Researcher: Which surface does the binder cover on this target, pyruvate kinase from Desulfitobacterium?

The target sequence, possibly a single domain, is: MKGIIDRFEGEFAVIEQEDRVIINVPRHALPREAKEGDSLVLSNGEYLIDPSETAKRKKRIEELSRELWE

The starting 84-residue minibinder is: SRVELLIDVVKQIYKEFGSPPGRDKVEELLNGLRVLSKEDSKEKRRELAEKTYNIAERIRDDPKVPFDVKQIAEVIMRFLEGYQ

Folding the sequences together gives this model.
């Protein structure tokens, strides 16, 4: 499973998965350093931050915005 | 116009990364940009740009707003800082 932390609501993180499926995951089930915008993968029953996917999203937005900054 | 270019960029970001909970906020931002893009008065353009910037700042700072919408707000704020 891959998803992005959309926001935190109380003791839950709201995660958006592919095809816009929303799930709620308890904050204690995530790495302590997890923040909004981090990409997550589920590996062997654990949620892990995927820094490569997080960086790809940021890079893509910069690419889409590039001509604004000429 | 460069504001029309920004509108197109915002639409594309939302298309690729947007989520349903953010739709109303994104439409609020787009509406502000559309009004700005059609205004010919220099003074009114400055007022509309400031108004839209303040809306984007409120959205960026709202902890309940989806992350994709906050990213869009940040792009708009950066553009409008340079617009003036």
């Amino acid at each position: 499973m891959k998803g992005i932390i959309d926001r935190f609501e109380g003791e839950f993180a709201v995660i958006e998965q592919e095809d816009r499926v929303i799930i709620n995951v308890p904050r204690h089930a995530l790495p302590r350093e997890a923040k909004e915008g981090d990409s997550l993968v589920l590996s062997n029953g654990e949620y892990l931050i995927d820094p490569s996917e997080t960086a790809k999203r940021k890079k893509r937005i910069e690419e889409l915005s590039r001509e604004l900054w000429e | 116009s460069r504001v029309e270019l920004l509108i197109d960029v915002v639409k594309q970001i939302y298309k690729e990364f947007g989520s349903p909970p953010g739709r109303d906020k994104v439409e609020e931002l787009l509406n502000g940009l559309r009004v700005l893009s059609k205004e010919d008065s220099k003074e009114k353009r400055r007022e509309l740009a400031e108004k839209t910037y303040n809306i984007a700042e409120r959205i960026r700072d709202d902890p309940k707003v989806p992350f994709d919408v906050k990213q869009i707000a940040e792009v708009i704020m950066r553009f409008l800082e340079g617009y003036q």

Modeller: It covers a helix bearing the hydrophobic I61, L64, L68 and W69 beside R57 and R60, plus a neighbouring patch around D6 and E36. Binder helix 1 follows the target helix, while helix 4 reaches both areas. All the structures and binding changes here are computational predictions, not observations.

Researcher: What do the mutations F67N and D68E do in binder helix 4?

Modeller: They are predicted to weaken binding. Binder F67 originally lies against target D6, E36 and G37, while D68 sits near the like-charged target D6 and E16. The variant cannot be placed reliably, but it plausibly sacrifices aromatic packing without relieving the repulsion.

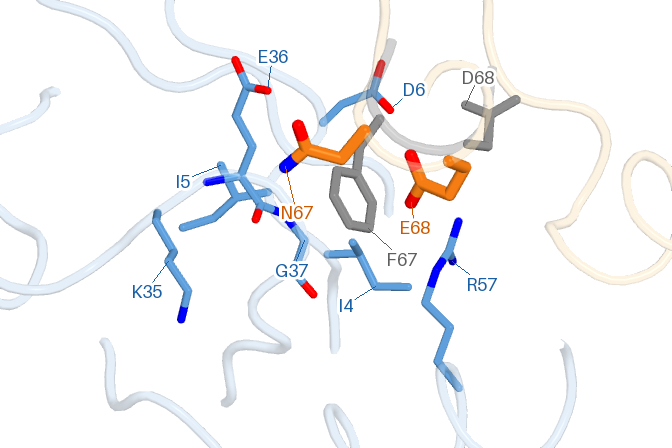
F67N and D68E overlaid on the earlier pose, with old side chains gray, new ones orange and target residues, including D6, E36 and G37, blue. Here and below, any dashes link polar atoms that lie close in one sampled model; some don't hold up in repeat predictions, and the text doesn't count them.

Researcher: What about V9A with F79S?

Modeller: That pair is predicted to be harmful. V9 in binder helix 1 contacts target S65 and L68, and F79 in helix 4 covers L68 and W69. The new arrangement is uncertain, though smaller side chains probably leave this hydrophobic surface less covered.

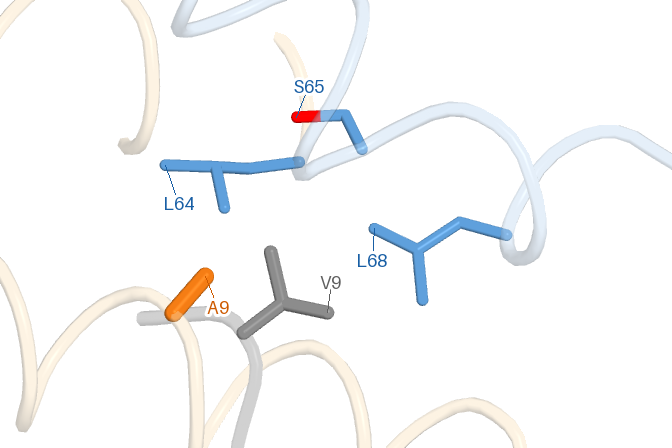
V9A overlaid on the earlier pose, beside target L64, S65 and L68.

Researcher: And R2K with L6Y, in helix 1?

Modeller: These are predicted to diminish binding. Binder R2 hydrogen-bonds to the backbone of target L68, and L6 rests against that leucine. Lysine's shorter reach or tyrosine's bulk could be responsible, but there is no dependable structure to decide.

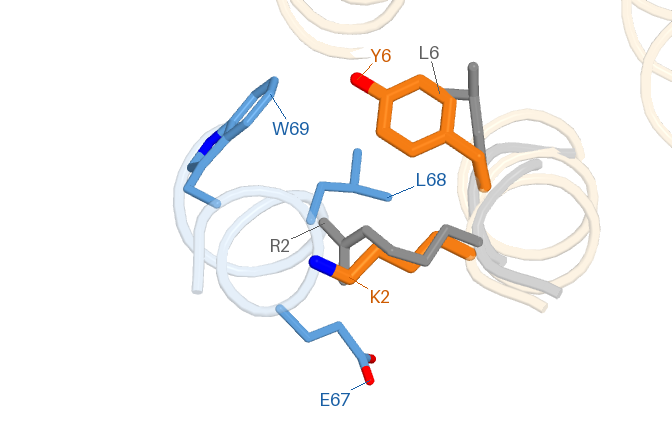
R2K and L6Y overlaid on the earlier pose, near target E67, L68 and W69.

Researcher: How do F67Y, D68Y and V75I fare?

Modeller: They are predicted to strengthen binding greatly, and this variant becomes the working design. Binder Y67 keeps the ring's contacts and adds backbone hydrogen bonding to target D6, while I75, like valine, meets W69. Y68 replaces a repelled carboxylate with a ring against target I4 and I61 and hydrogen-bonds to R57, as binder Q71 gives up R57 and I61. That exchange looks favorable, although no mutation is isolated.

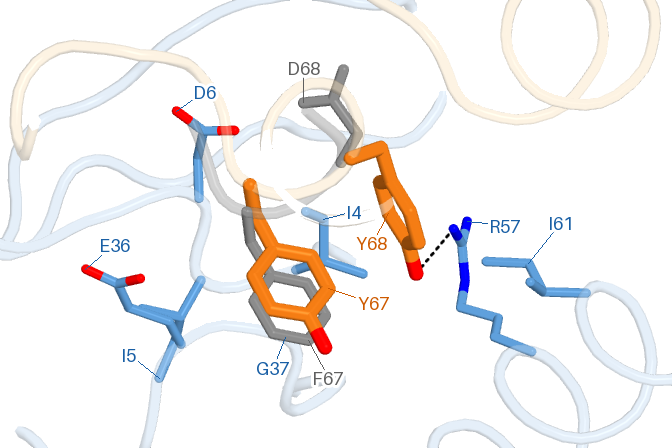
F67Y and D68Y among target I4, D6, E36, R57 and I61.

Researcher: What comes of S19G, I75V and R78E?

Modeller: The combination is predicted to be very damaging. Binder loop position 19 stays peripheral, V75 only grazes the target helix, and E78 still meets W69, without arginine's positive charge. Binder Y68 loses target I4 and R57, and I13 loses L64, though Q71 regains its contacts. Looser packing may contribute.

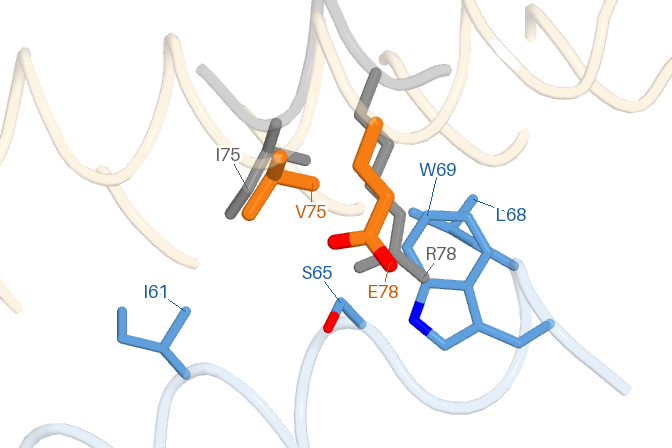
I75V and R78E facing target I61, S65, L68 and W69.

Researcher: What about P66A with G82R?

Modeller: This pair is predicted to be advantageous, and both mutations join the working design. Binder loop position 66 only brushes target D6 either way. In helix 4, G82 has no lasting contact, whereas R82 lies along target W69 and hydrogen-bonds to its backbone. Arginine's reach may help, as may freeing the loop from proline.

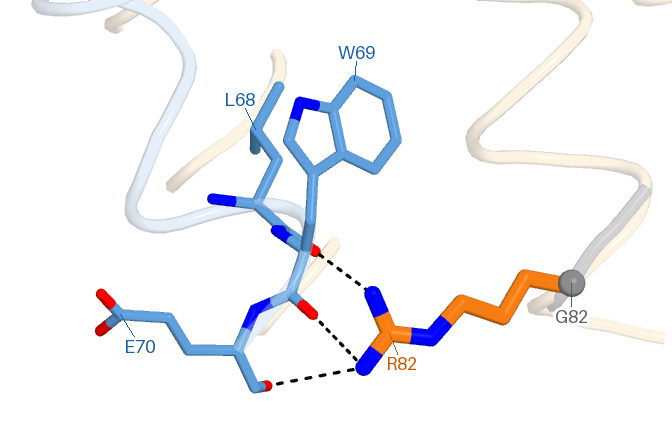
G82R beside target L68, W69 and E70.

Researcher: And S19A with I75L?

Modeller: Binding is predicted to weaken. Binder position 19 remains marginal, while L75 reaches target S65 and L68 as well as W69. Those broader contacts do not explain the decline.

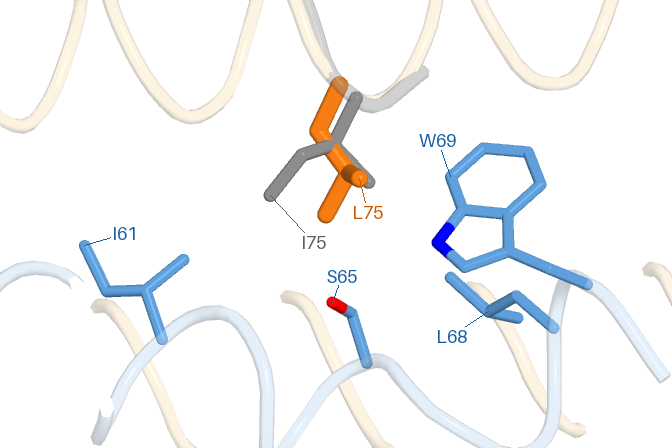
I75L with target I61, S65, L68 and W69.

Researcher: What happens with V65M, K70Y and R82E?

Modeller: They are predicted to diminish binding sharply. Binder loop position 65 still skims target R7, but Y70 loses lysine's salt bridge to E36, and E82 leaves W69. Binder Y68 also releases R57 and I61. Both lost basic side chains may matter; glutamate cannot donate arginine's hydrogen bond.

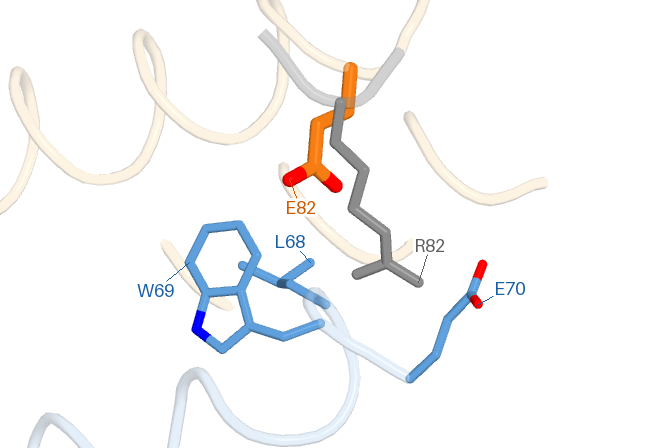
R82E near target L68, W69 and E70.

Researcher: How about K64G and A66P, in the loop before helix 4?

Modeller: These are predicted to be very harmful. Direct contacts change little, with binder position 64 losing a faint touch on target E9. However, binder Y68 loses R57 and I61, suggesting that the loop influences how helix 4 sits.

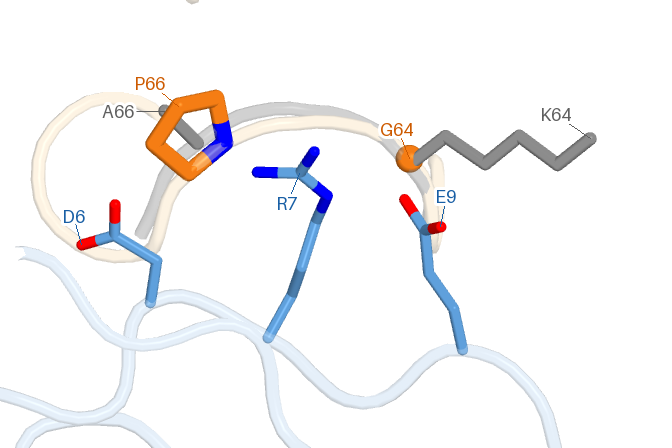
K64G and A66P near target D6, R7 and E9.

Researcher: What do R2M and Q12E do?

Modeller: They are predicted to be tolerated, with no clear gain, so the working design stays. Binder M2 trades hydrogen bonds to the backbone of target E67 and L68 for packing against L68, which may compensate. E12 touches target L64 more lightly than glutamine does.

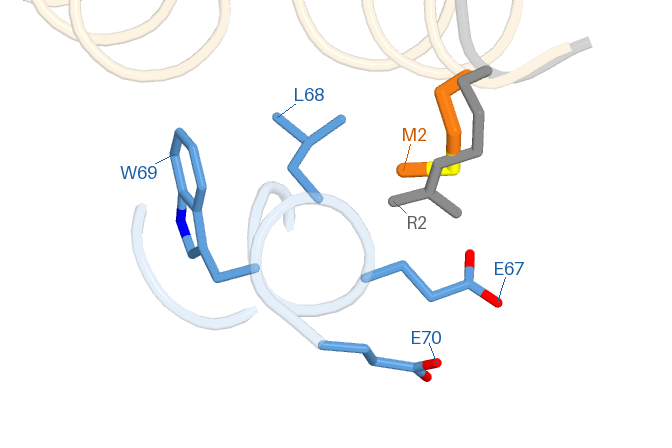
R2M beside target E67, L68 and W69.

Researcher: And K15S with P20E?

Modeller: Those are predicted to be harmless but bring no benefit, and neither is kept. Binder position 15, in helix 1, only grazes target R20 before and after, and position 20, in helix 2, has no persistent partner.

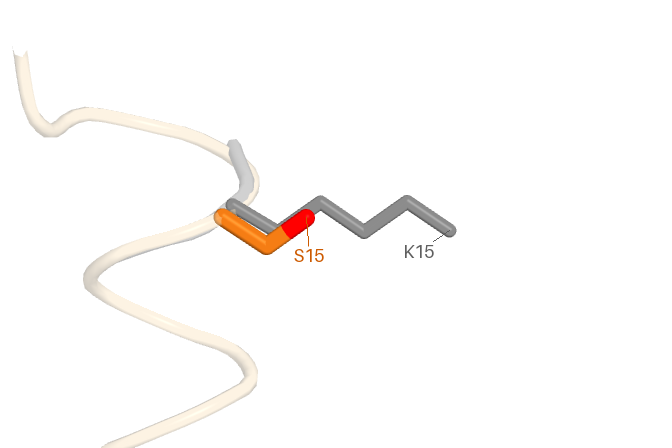
K15S, with no target residue near enough to draw.

Researcher: What follows from Y67F, Y68A and R82G?

Modeller: Binding is predicted to weaken greatly. Binder F67 retains the packing and backbone bonding around target D6. A68 reaches neither R57 nor I61, and G82 loses W69, so those truncations are the likelier causes.

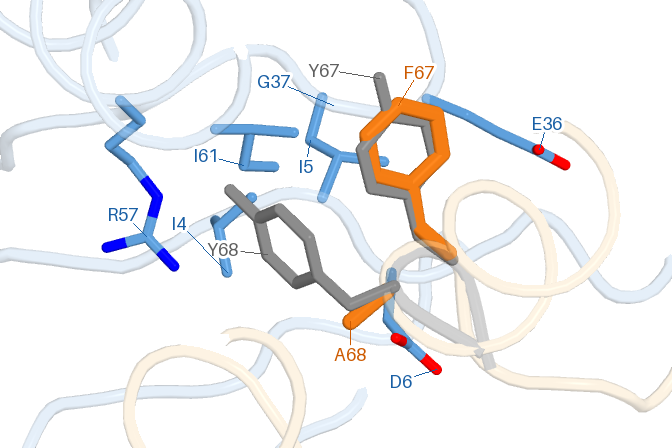
Y67F and Y68A among target D6, E36, R57 and I61.

Researcher: What about R2I, K64T and R78L?

Modeller: Together they are predicted to be highly damaging. Binder I2 loses the bonds to target E67 and L68 without gaining the packing that methionine offers. T64 stays peripheral and L78 still meets W69. Position 2 is a plausible cause, but every mutation here also removes positive charge.

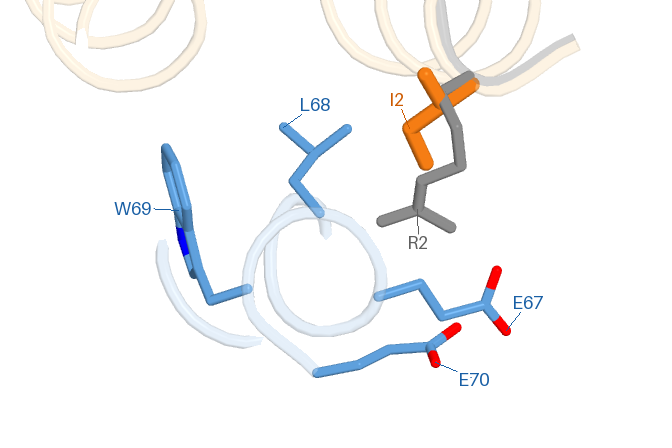
R2I near target E67, L68 and W69.

Researcher: How do E16H and F17G fare, at the end of helix 1?

Modeller: They are predicted to diminish binding substantially. Binder H16 touches target R60 but lacks glutamate's salt bridge. G17 removes the ring lying across R57, R60 and I61, probably leaving a gap, and binder Y67 loses its backbone bond to D6.

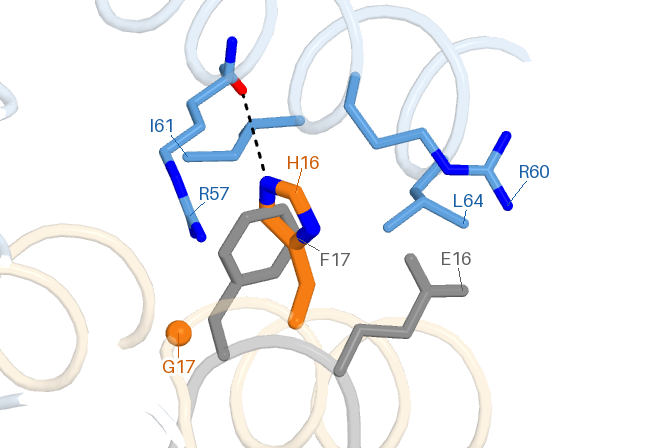
E16H and F17G facing target R57, R60, I61 and L64.

Researcher: And K11E, A66P and R82G?

Modeller: This variant is predicted to be very harmful. Binder position 11, in helix 1, has no stable contact either way. G82 gives up target W69, and although position 66 still just brushes D6, binder Y68 loses R57 and I61. Both ends of helix 4 appear less well anchored.

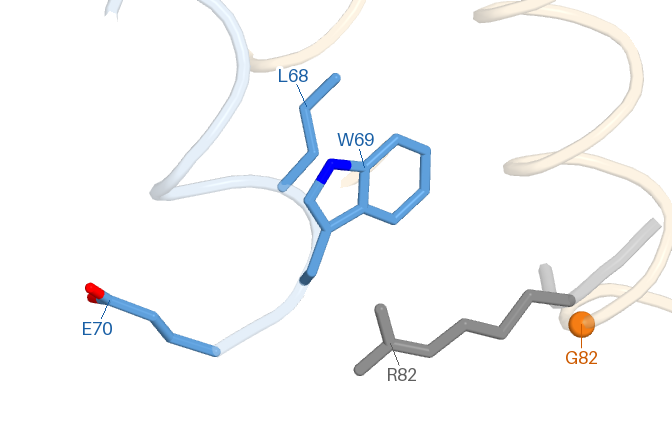
R82G beside target L68, W69 and E70.

Researcher: What do K15A, F17I and Y68D do?

Modeller: They are predicted to weaken binding severely. Binder A15 loses a faint contact with target R20, and I17 keeps I61 but not R57 or R60. D68 forms a salt bridge with R57 yet abandons I61, while Y67 loses its backbone bond to D6. The new charge pair apparently cannot offset these losses.

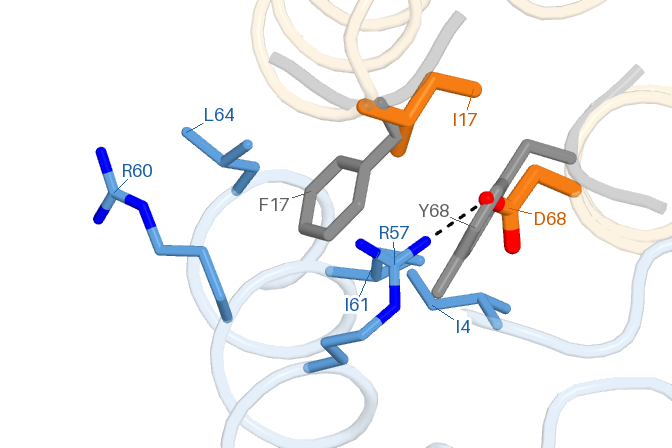
F17I and Y68D among target I4, R57, R60 and I61.

Researcher: What about F17N with A66L?

Modeller: That pairing is predicted to be very damaging, and its placement on the target is unresolved. Small, polar asparagine probably cannot replace binder F17 against target R57, R60 and I61, though a bulkier loop residue near D6 could contribute.

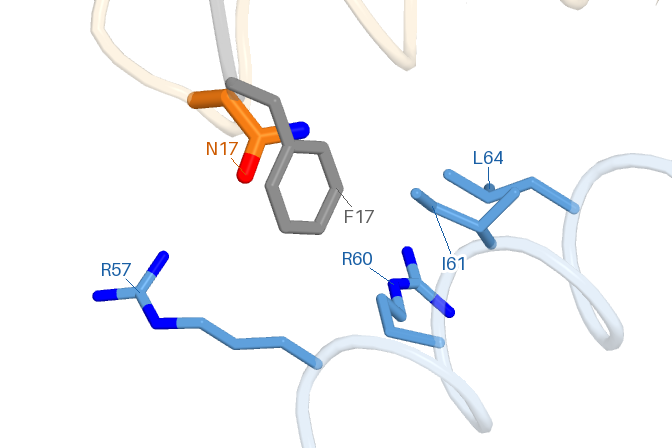
F17N near target R57, R60, I61 and L64.

Researcher: And S19T with A66P?

Modeller: Binding is predicted to diminish greatly. Binder T19 and P20 settle against target R20, and P66 remains marginal, but Y68 loses R57 and I61. That loss accompanies every A66P variant, which suggests an effect through the backbone. Still, A66P never appears alone, and Y68 makes those contacts in the earlier working design containing P66.

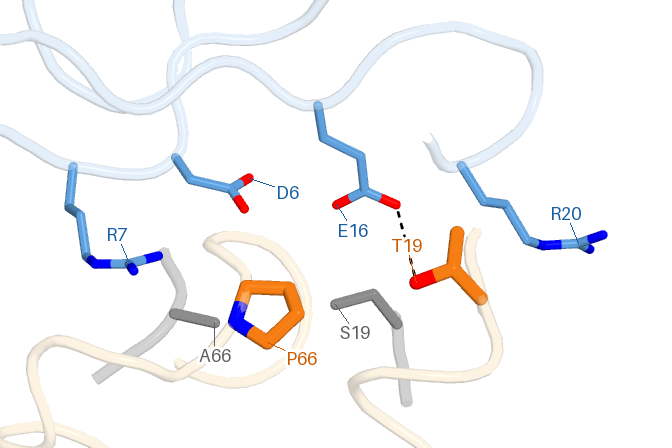
S19T and A66P with target D6, R7, E16 and R20.

Researcher: How do R2L, Q12F and R78A fare?

Modeller: They are predicted to be highly harmful. In the working design, binder R2 bonds to the backbone of target E67 and L68, Q12 meets L64, and R78 lies against W69. Leucine's side chain cannot hydrogen-bond and alanine has little reach, but without a trustworthy structure the cause stays open.

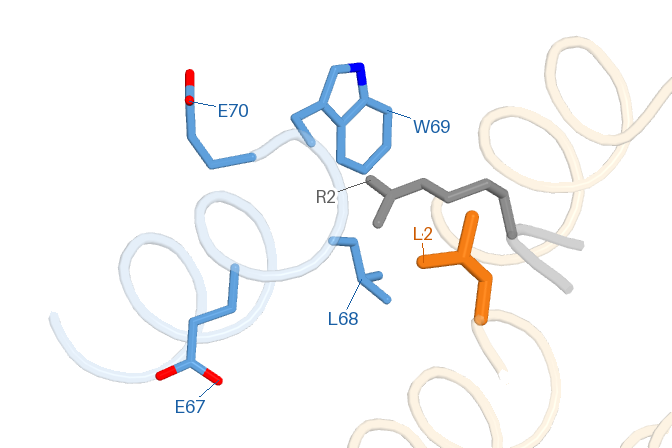
R2L beside target E67, L68 and W69.

Researcher: Which design is best overall?

Modeller: It is the working design carrying P66A, F67Y, D68Y, V75I and G82R, which together are predicted to boost binding greatly over the start. Its interface is modelled with confidence.

Its sequence is: SRVELLIDVVKQIYKEFGSPPGRDKVEELLNGLRVLSKEDSKEKRRELAEKTYNIAERIRDDPKVAYYVKQIAEIIMRFLERYQ

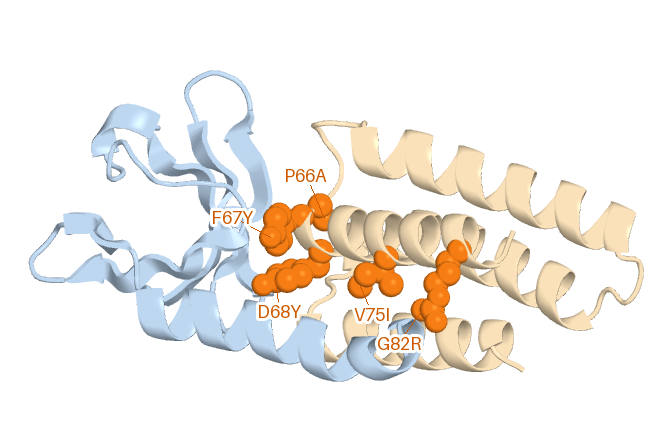
The whole final complex, with the target pale blue, the binder pale orange and side chains that differ from the start as orange spheres.

Researcher: What does this target want from a binder?

Modeller: The predictions favor hydrophobic cover for the target helix, secured by polar contacts. Binder L5, L6, V9, I13 and F79 cover target L64 and L68, and aromatic F17 spans R57, R60 and I61. Binder position 67 suits an aromatic ring near target D6, and position 68 a tyrosine that meets I61 while bonding to R57. Around target W69, the favored binder residues are I75, R78, F79 and R82. Binder E16 and K70 supply salt bridges to target R60 and E36, and position 2 accepts arginine or methionine.

Because the mutations come in groups, individual preferences remain inferences. With that caution, the predictions argue against shrinking the aromatic side chains, placing acids at binder positions 68 or 82, removing the side chain at 82, or restoring proline at 66.